A phenylalanine on a short strand, with two aspartates just before it and helices alongside, marks the site considered here. The target is a RelE/StbE family addiction module toxin from Adlercreutzia, possibly one domain of it, and the binder is a nanobody.

Target sequence: MADIDFSEAFVEGMLKVRLESKRNEIFEKIELLAFVPEMGSRILPESVVRRFGREVRKVVIDPFDIIYRYFPEEDLVFVEGLLYQREAQ

Starting nanobody: EVQLVESGGGLVQPGRSLTLSCAASGFTVSNYLMGWYRQAPGKQRELVAAIWRRTTTYADSVKGRFTISRDNAKNSIYLQMNSLRPEDTALYYCARFGAVSGGDDNEVWGQGTQVTVSS

All structures here are computed, and each mutation's effect is inferred from a prediction of the interface rather than measured. Nanobody residues are numbered sequentially, without an antibody numbering scheme.

At the start, the binder's CDR2 loop meets the target strand around Phe6 and the helix that follows, CDR1 touches target Leu15 and Phe27, and CDR3 runs along the helix from Glu20 to Glu31. Each variant is made from, and compared with, the best so far, called the working design.

## Position 100

Binder Val100 rests against target Phe6. What happens on changing valine 100 to tryptophan?

The variant is predicted to bind far more weakly, so valine stays. Tryptophan leaves Phe6 and lies against target Ile4, Ile30 and Glu31, which suggests that it is too large for valine's place.

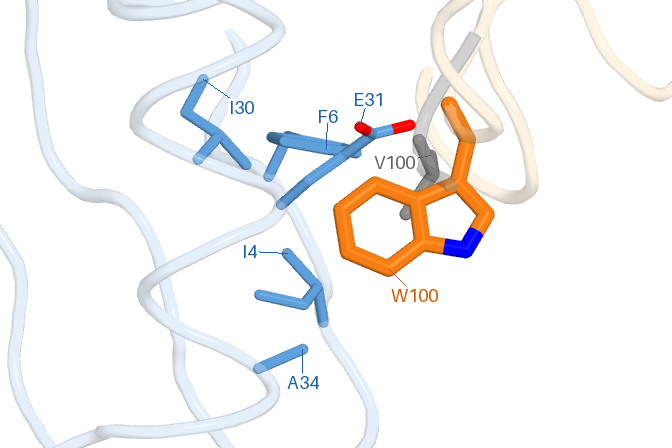
Valine 100 to tryptophan near target Ile4, Phe6, Ile30 and Glu31, with the old side chain gray, the new one orange and target residues blue. Each close-up shows one of several predicted models, with close polar atoms joined by dashes; the description keeps to bonds found in a majority of the models.

## Positions 57 and 101

Binder Thr57 hydrogen-bonds to target Glu8 and Glu12, while binder Ser101 grazes Glu31. What follows from threonine 57 to valine together with serine 101 to isoleucine?

The predicted effect is positive, and both mutations enter the working design. Val57 gives up the hydrogen bonds but stays against those glutamates and reaches target Val11. Ile101 meets target Met1 and Glu31, and binder Asp105 now touches Phe27. Added nonpolar contact may explain the gain, though neither mutation can be credited alone.

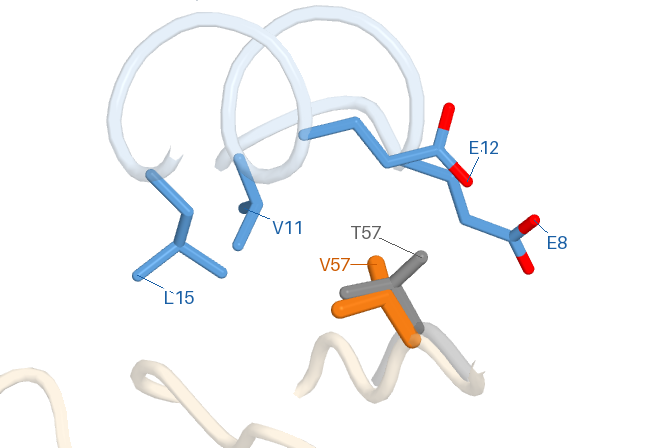
Threonine 57 to valine, with target Glu8, Val11, Glu12 and Leu15.

## Position 105

Binder Asp105 touches target Asn24 and Phe27, close to the like charge of Glu28. How does aspartate 105 to proline fare?

Predicted binding is much weaker, and aspartate is kept. Proline only brushes Asn24. Any relief from repulsion seems outweighed by lost contact or a constrained CDR3 backbone.

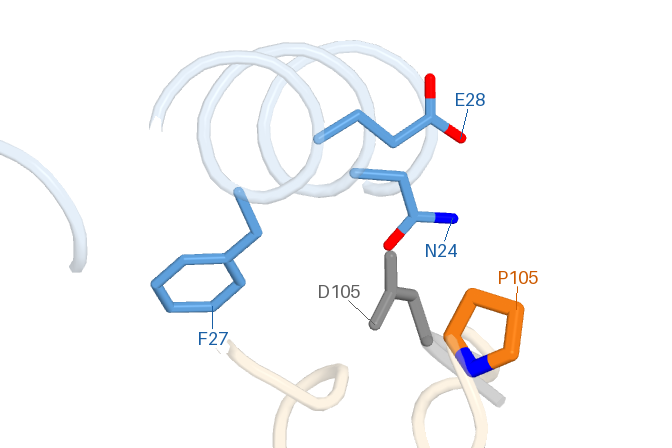
Aspartate 105 to proline, with target Asn24, Phe27 and Glu28.

## Positions 55 and 105

Binder Thr55 hydrogen-bonds to the backbone of target Phe6 and touches Glu8 and Val11. What if threonine 55 to valine accompanies aspartate 105 to threonine, beside target Asn24 and Phe27?

The predicted effect is strongly negative, and neither is retained. Val55 keeps the packing without the hydrogen bond, and Thr105 hardly reaches the target. Despite new contacts elsewhere in CDR2, binder Trp52 loses target Phe10, Val11 and Met14. Either mutation could be responsible.

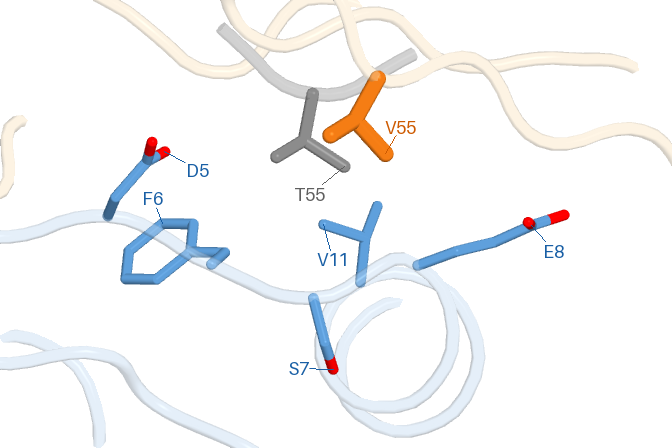
Threonine 55 to valine, with target Phe6, Glu8 and Val11.

## Position 55

Target Asp5 lies near the spot where binder Thr55 meets Phe6, Glu8 and Val11. What does threonine 55 to lysine do?

This variant is predicted to bind much more weakly and is set aside. Lysine forms a salt bridge with Asp5 and keeps the backbone bond, but leaves Glu8 and Val11, while binder Trp52 again loses contact with that helix. A short side chain probably fits this junction better.

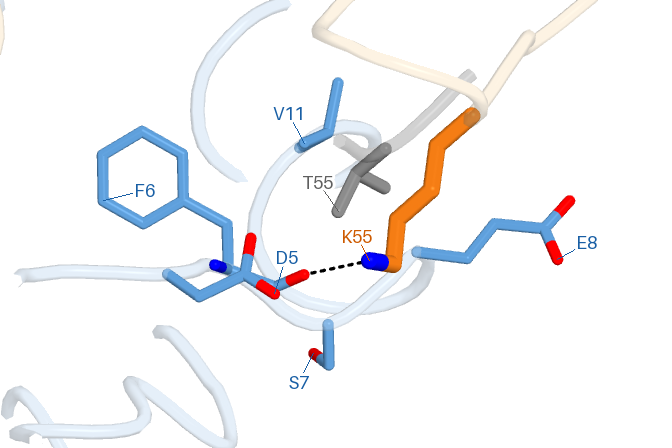
Threonine 55 to lysine, with target Asp5, Phe6, Ser7, Glu8 and Val11.

## Position 33

In CDR1, Leu33 lies against target Leu15 and Phe27. How does the interface respond to leucine 33 to tyrosine?

The predicted effect is large and negative, so leucine remains. Tyrosine trades Leu15 for target Phe6, and binder Asp105 loses Phe27. The longer, flatter side chain appears to match this hydrophobic surface poorly.

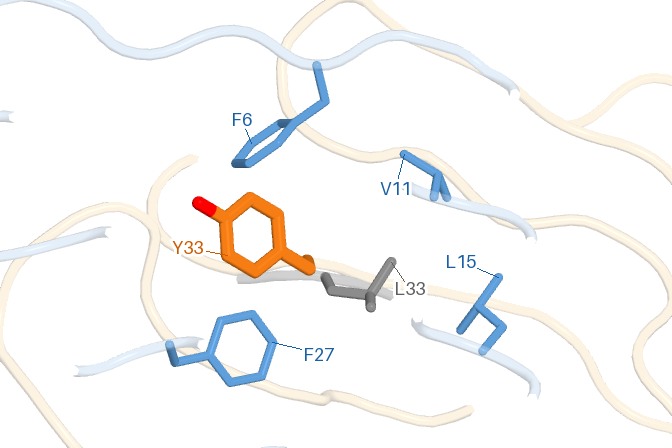
Leucine 33 to tyrosine, with target Phe6, Val11, Leu15 and Phe27.

## Positions 57 and 102

Binder Val57 touches target Glu8, Val11 and Glu12, and the backbone of binder Gly102 hydrogen-bonds to Glu31. What comes of valine 57 to tyrosine with glycine 102 to alanine?

Binding is predicted to be far weaker, and both are dropped. The nanobody cannot be placed reliably, so contacts offer no explanation. Crowding by tyrosine and loop strain from losing glycine are both possible.

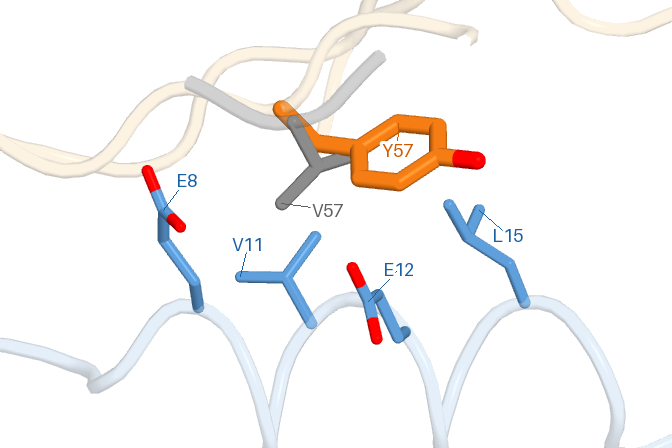
Valine 57 to tyrosine, with target Glu8, Val11, Glu12 and Leu15.

## Position 33 again

Consider a smaller side chain where binder Leu33 meets target Leu15 and Phe27. What should we expect from leucine 33 to alanine?

The variant is predicted to bind far more weakly, leaving the working design unchanged. Its position on the target is uncertain, but a lone methyl group plausibly cannot span the surface that leucine covers.

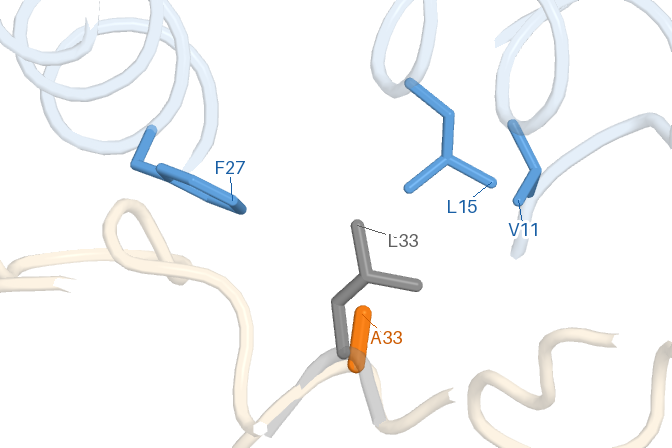
Leucine 33 to alanine, laid onto the earlier design's pose, with target Val11, Leu15 and Phe27.

## Positions 55 and 56

Binder Thr55 bonds to the target backbone at Phe6, while its neighbor Thr56 only skims Glu8. What about threonine 55 to valine plus threonine 56 to alanine?

The pair has a strongly negative predicted effect and is discarded. No dependable arrangement emerges to explain it. Both variants carrying Val55 do poorly, hinting that the threonine hydroxyl matters, although neither isolates that mutation.

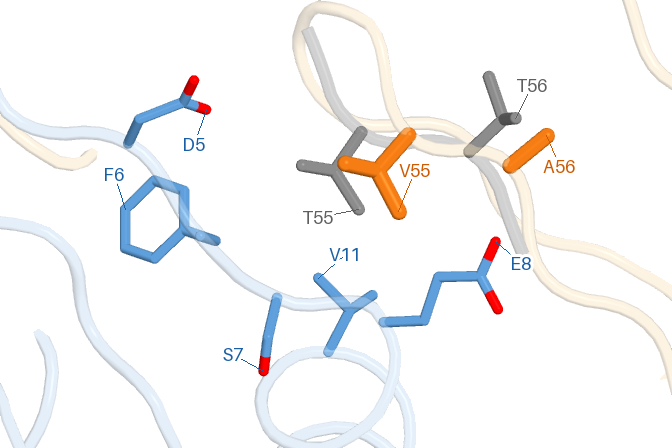
Threonine 55 to valine and threonine 56 to alanine, with target Phe6, Glu8 and Val11.

## Position 97

Binder Phe97 sits against target Leu15 and Phe27 in the working design. What is the effect of phenylalanine 97 to leucine?

Much weaker binding is predicted, and the mutation is not adopted here. Leucine makes a backbone hydrogen bond to target Arg23 but loses the ring's contacts. Binder Ala50 gains Leu15, while binder Asp105 loses Phe27. In these surroundings, the ring seems to support packing around Phe27.

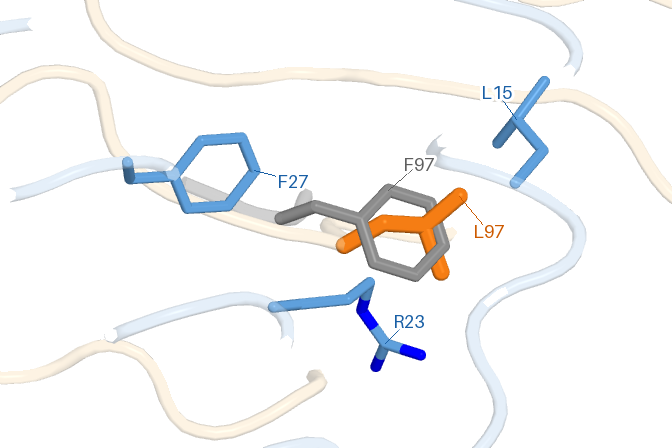
Phenylalanine 97 to leucine, with target Leu15, Arg23 and Phe27.

## Position 54

Binder Arg54 forms salt bridges with target Asp3 and Asp5. Where does arginine 54 to serine lead?

The predicted effect is sharply negative, so arginine stays. Serine scarcely reaches Asp5, and binder Trp52 loses target Phe10, Val11 and Met14. The acidic strand likely favors a long, positively charged partner, and contacts gained elsewhere do not compensate.

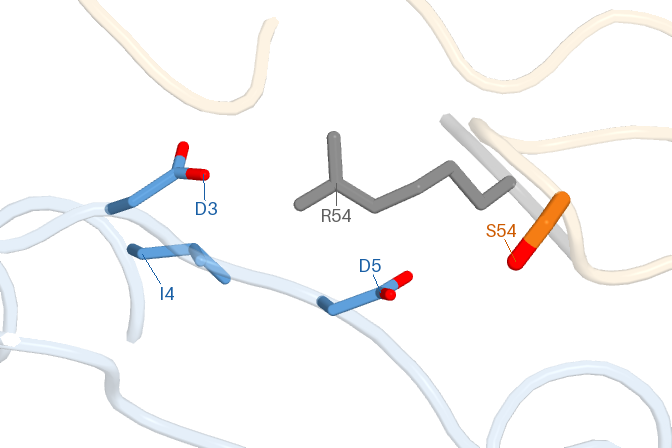
Arginine 54 to serine, with target Asp3, Ile4 and Asp5.

## Position 53

Binder Arg53 pairs with target Asp3, hydrogen-bonds to the Ile4 backbone and leans on Phe6. How does arginine 53 to phenylalanine compare?

It is predicted to bind more weakly and is not kept. The ring preserves contact with Phe6 but cannot make the polar bonds, and binder Gly102 loses its bond to target Glu31. The retained packing may be why this costs less than the mutation at position 54.

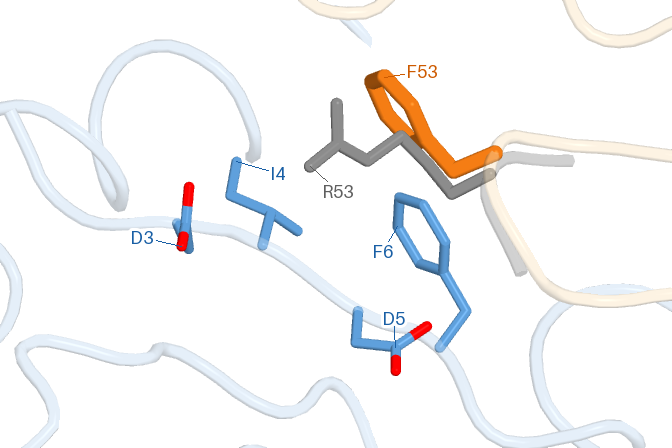
Arginine 53 to phenylalanine, with target Asp3, Ile4, Asp5 and Phe6.

## Position 52

Binder Trp52 reaches target Phe6, Phe10, Val11, Met14 and Phe27. What happens with tryptophan 52 to valine?

The variant is predicted to bind more tightly and becomes the working design. Valine touches only Phe6 and Val11. Binder Phe97 and Asp105 also lose Phe27, and binder Ile101 loses Glu31, so the contacts do not explain the gain. Perhaps the bulky ring is awkward to accommodate and valine lets the loop settle more easily.

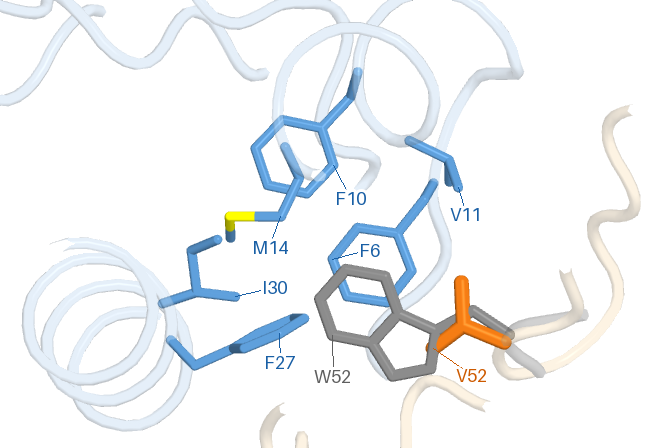
Tryptophan 52 to valine, with target Phe6, Phe10, Val11, Met14 and Phe27.

## Position 97 again

With Val52 in the binder, Phe97 rests on target Leu15 alone. What does phenylalanine 97 to leucine do now?

This time the predicted effect is positive, and Leu97 joins the working design. Its backbone again bonds to target Arg23, and binder Asp105 gains hydrogen bonds to Asn24. The two backgrounds differ only at position 52, so that residue decides the reversal. Plausibly, a ring that has already lost Phe27 is cheaper to give up.

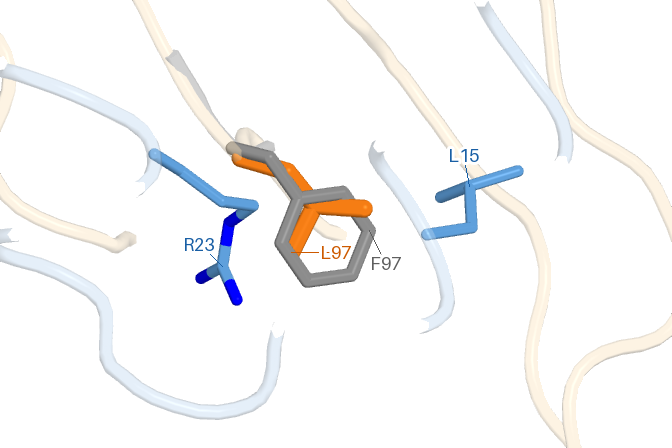
Phenylalanine 97 to leucine, with target Leu15 and Arg23.

## Positions 33 and 57

Binder Leu33 still contacts target Leu15 and Phe27, and binder Val57 contacts Glu8, Val11 and Glu12. What results from leucine 33 to valine with valine 57 to isoleucine?

Predicted binding falls steeply, and neither is carried forward. The modelled complex is too uncertain to read contacts from, so the blame cannot be divided between the shorter side chain and the longer one.

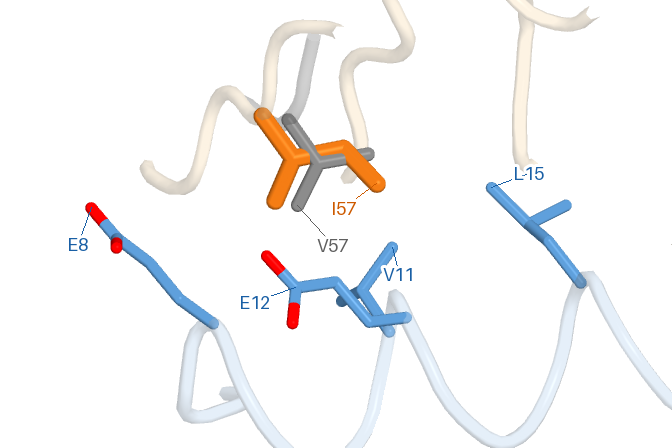
Valine 57 to isoleucine, with target Glu8, Val11, Glu12 and Leu15.

## An isomer at position 33

Suppose the binder side chain facing target Leu15 and Phe27 keeps its size and only moves its branch. How does leucine 33 to isoleucine fare?

The variant is predicted to bind far more weakly, so leucine is retained. Isoleucine touches the same residues, but binder Leu97 loses its bond to target Arg23, and binder Arg54 and Val100 lose packing against Asp5 and Phe27, respectively. Branching nearer the backbone may shift the neighboring loops. Together, the variants here suggest a need for leucine's particular shape.

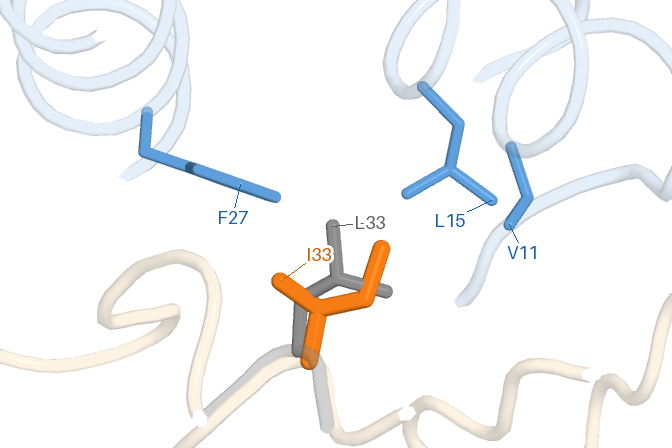
Leucine 33 to isoleucine, with target Val11, Leu15 and Phe27.

## Position 99

Binder Ala99 makes only glancing contact with target Phe27. What does alanine 99 to valine bring?

Predicted binding is essentially unchanged, and alanine stays. Valine also just grazes Phe27, while binder Ile101 gains target Ile4 and binder Arg53 loses its salt bridge to Asp3. This side chain probably contributes little directly.

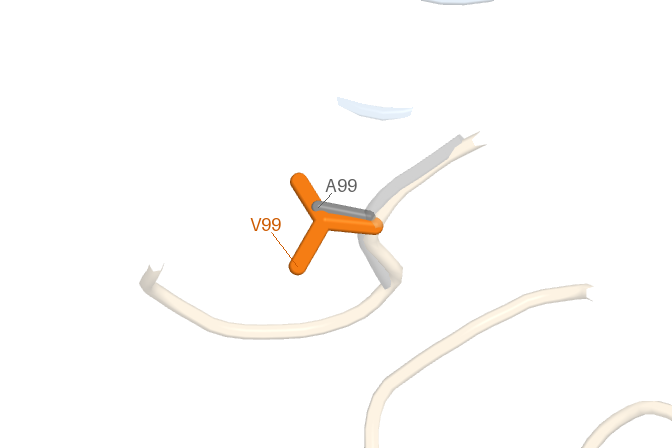
Alanine 99 to valine, with no target residue close enough to be drawn.

## Position 99 again

At that same light contact with target Phe27, what follows from alanine 99 to proline?

The predicted effect is negative, and the working design stands. Proline brushes target Asn24 and Phe27, which explains little. Since valine is tolerated, proline's restriction of the backbone is the likelier cause.

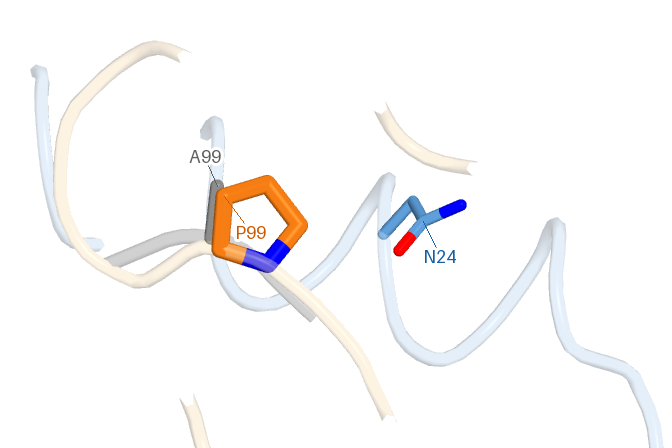
Alanine 99 to proline, with target Asn24.

## The resulting nanobody

The best design overall carries tryptophan 52 to valine, threonine 57 to valine, phenylalanine 97 to leucine and serine 101 to isoleucine. It is predicted to bind far more tightly than the start, with a confidently modelled interface.

Final sequence: EVQLVESGGGLVQPGRSLTLSCAASGFTVSNYLMGWYRQAPGKQRELVAAIVRRTTVYADSVKGRFTISRDNAKNSIYLQMNSLRPEDTALYYCARLGAVIGGDDNEVWGQGTQVTVSS

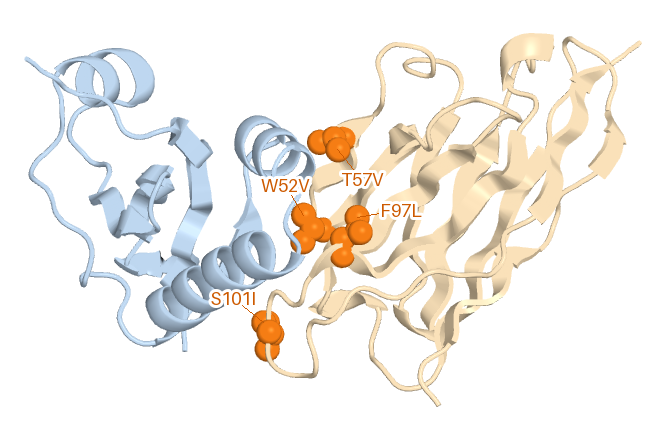
The whole final complex, with the target pale blue, the binder pale orange and side chains that differ from the start as orange spheres.

Along the target's acidic strand, the predictions favor binder arginines at 53 and 54, facing Asp3 and Asp5, and threonine at 55, bonded to the Phe6 backbone. Across the hydrophobic patch of target Phe6, Val11, Leu15 and Phe27, they favor modest aliphatic side chains: leucine specifically at 33, and valine at 52 and 100. Binder Val57 and Ile101 are favored as a pair, and Leu97 when position 52 is valine rather than tryptophan.

Along the helix from target Glu20 to Glu31, the favored design makes backbone hydrogen bonds through binder Leu97, Gly102, Asp105 and Glu107. The predictions argue against proline at 99 or 105, large aromatic rings at 33, 52 or 100, lysine at 55, and giving up either arginine. They favor side chains that fit their neighbors, even when a larger one would touch more of the target.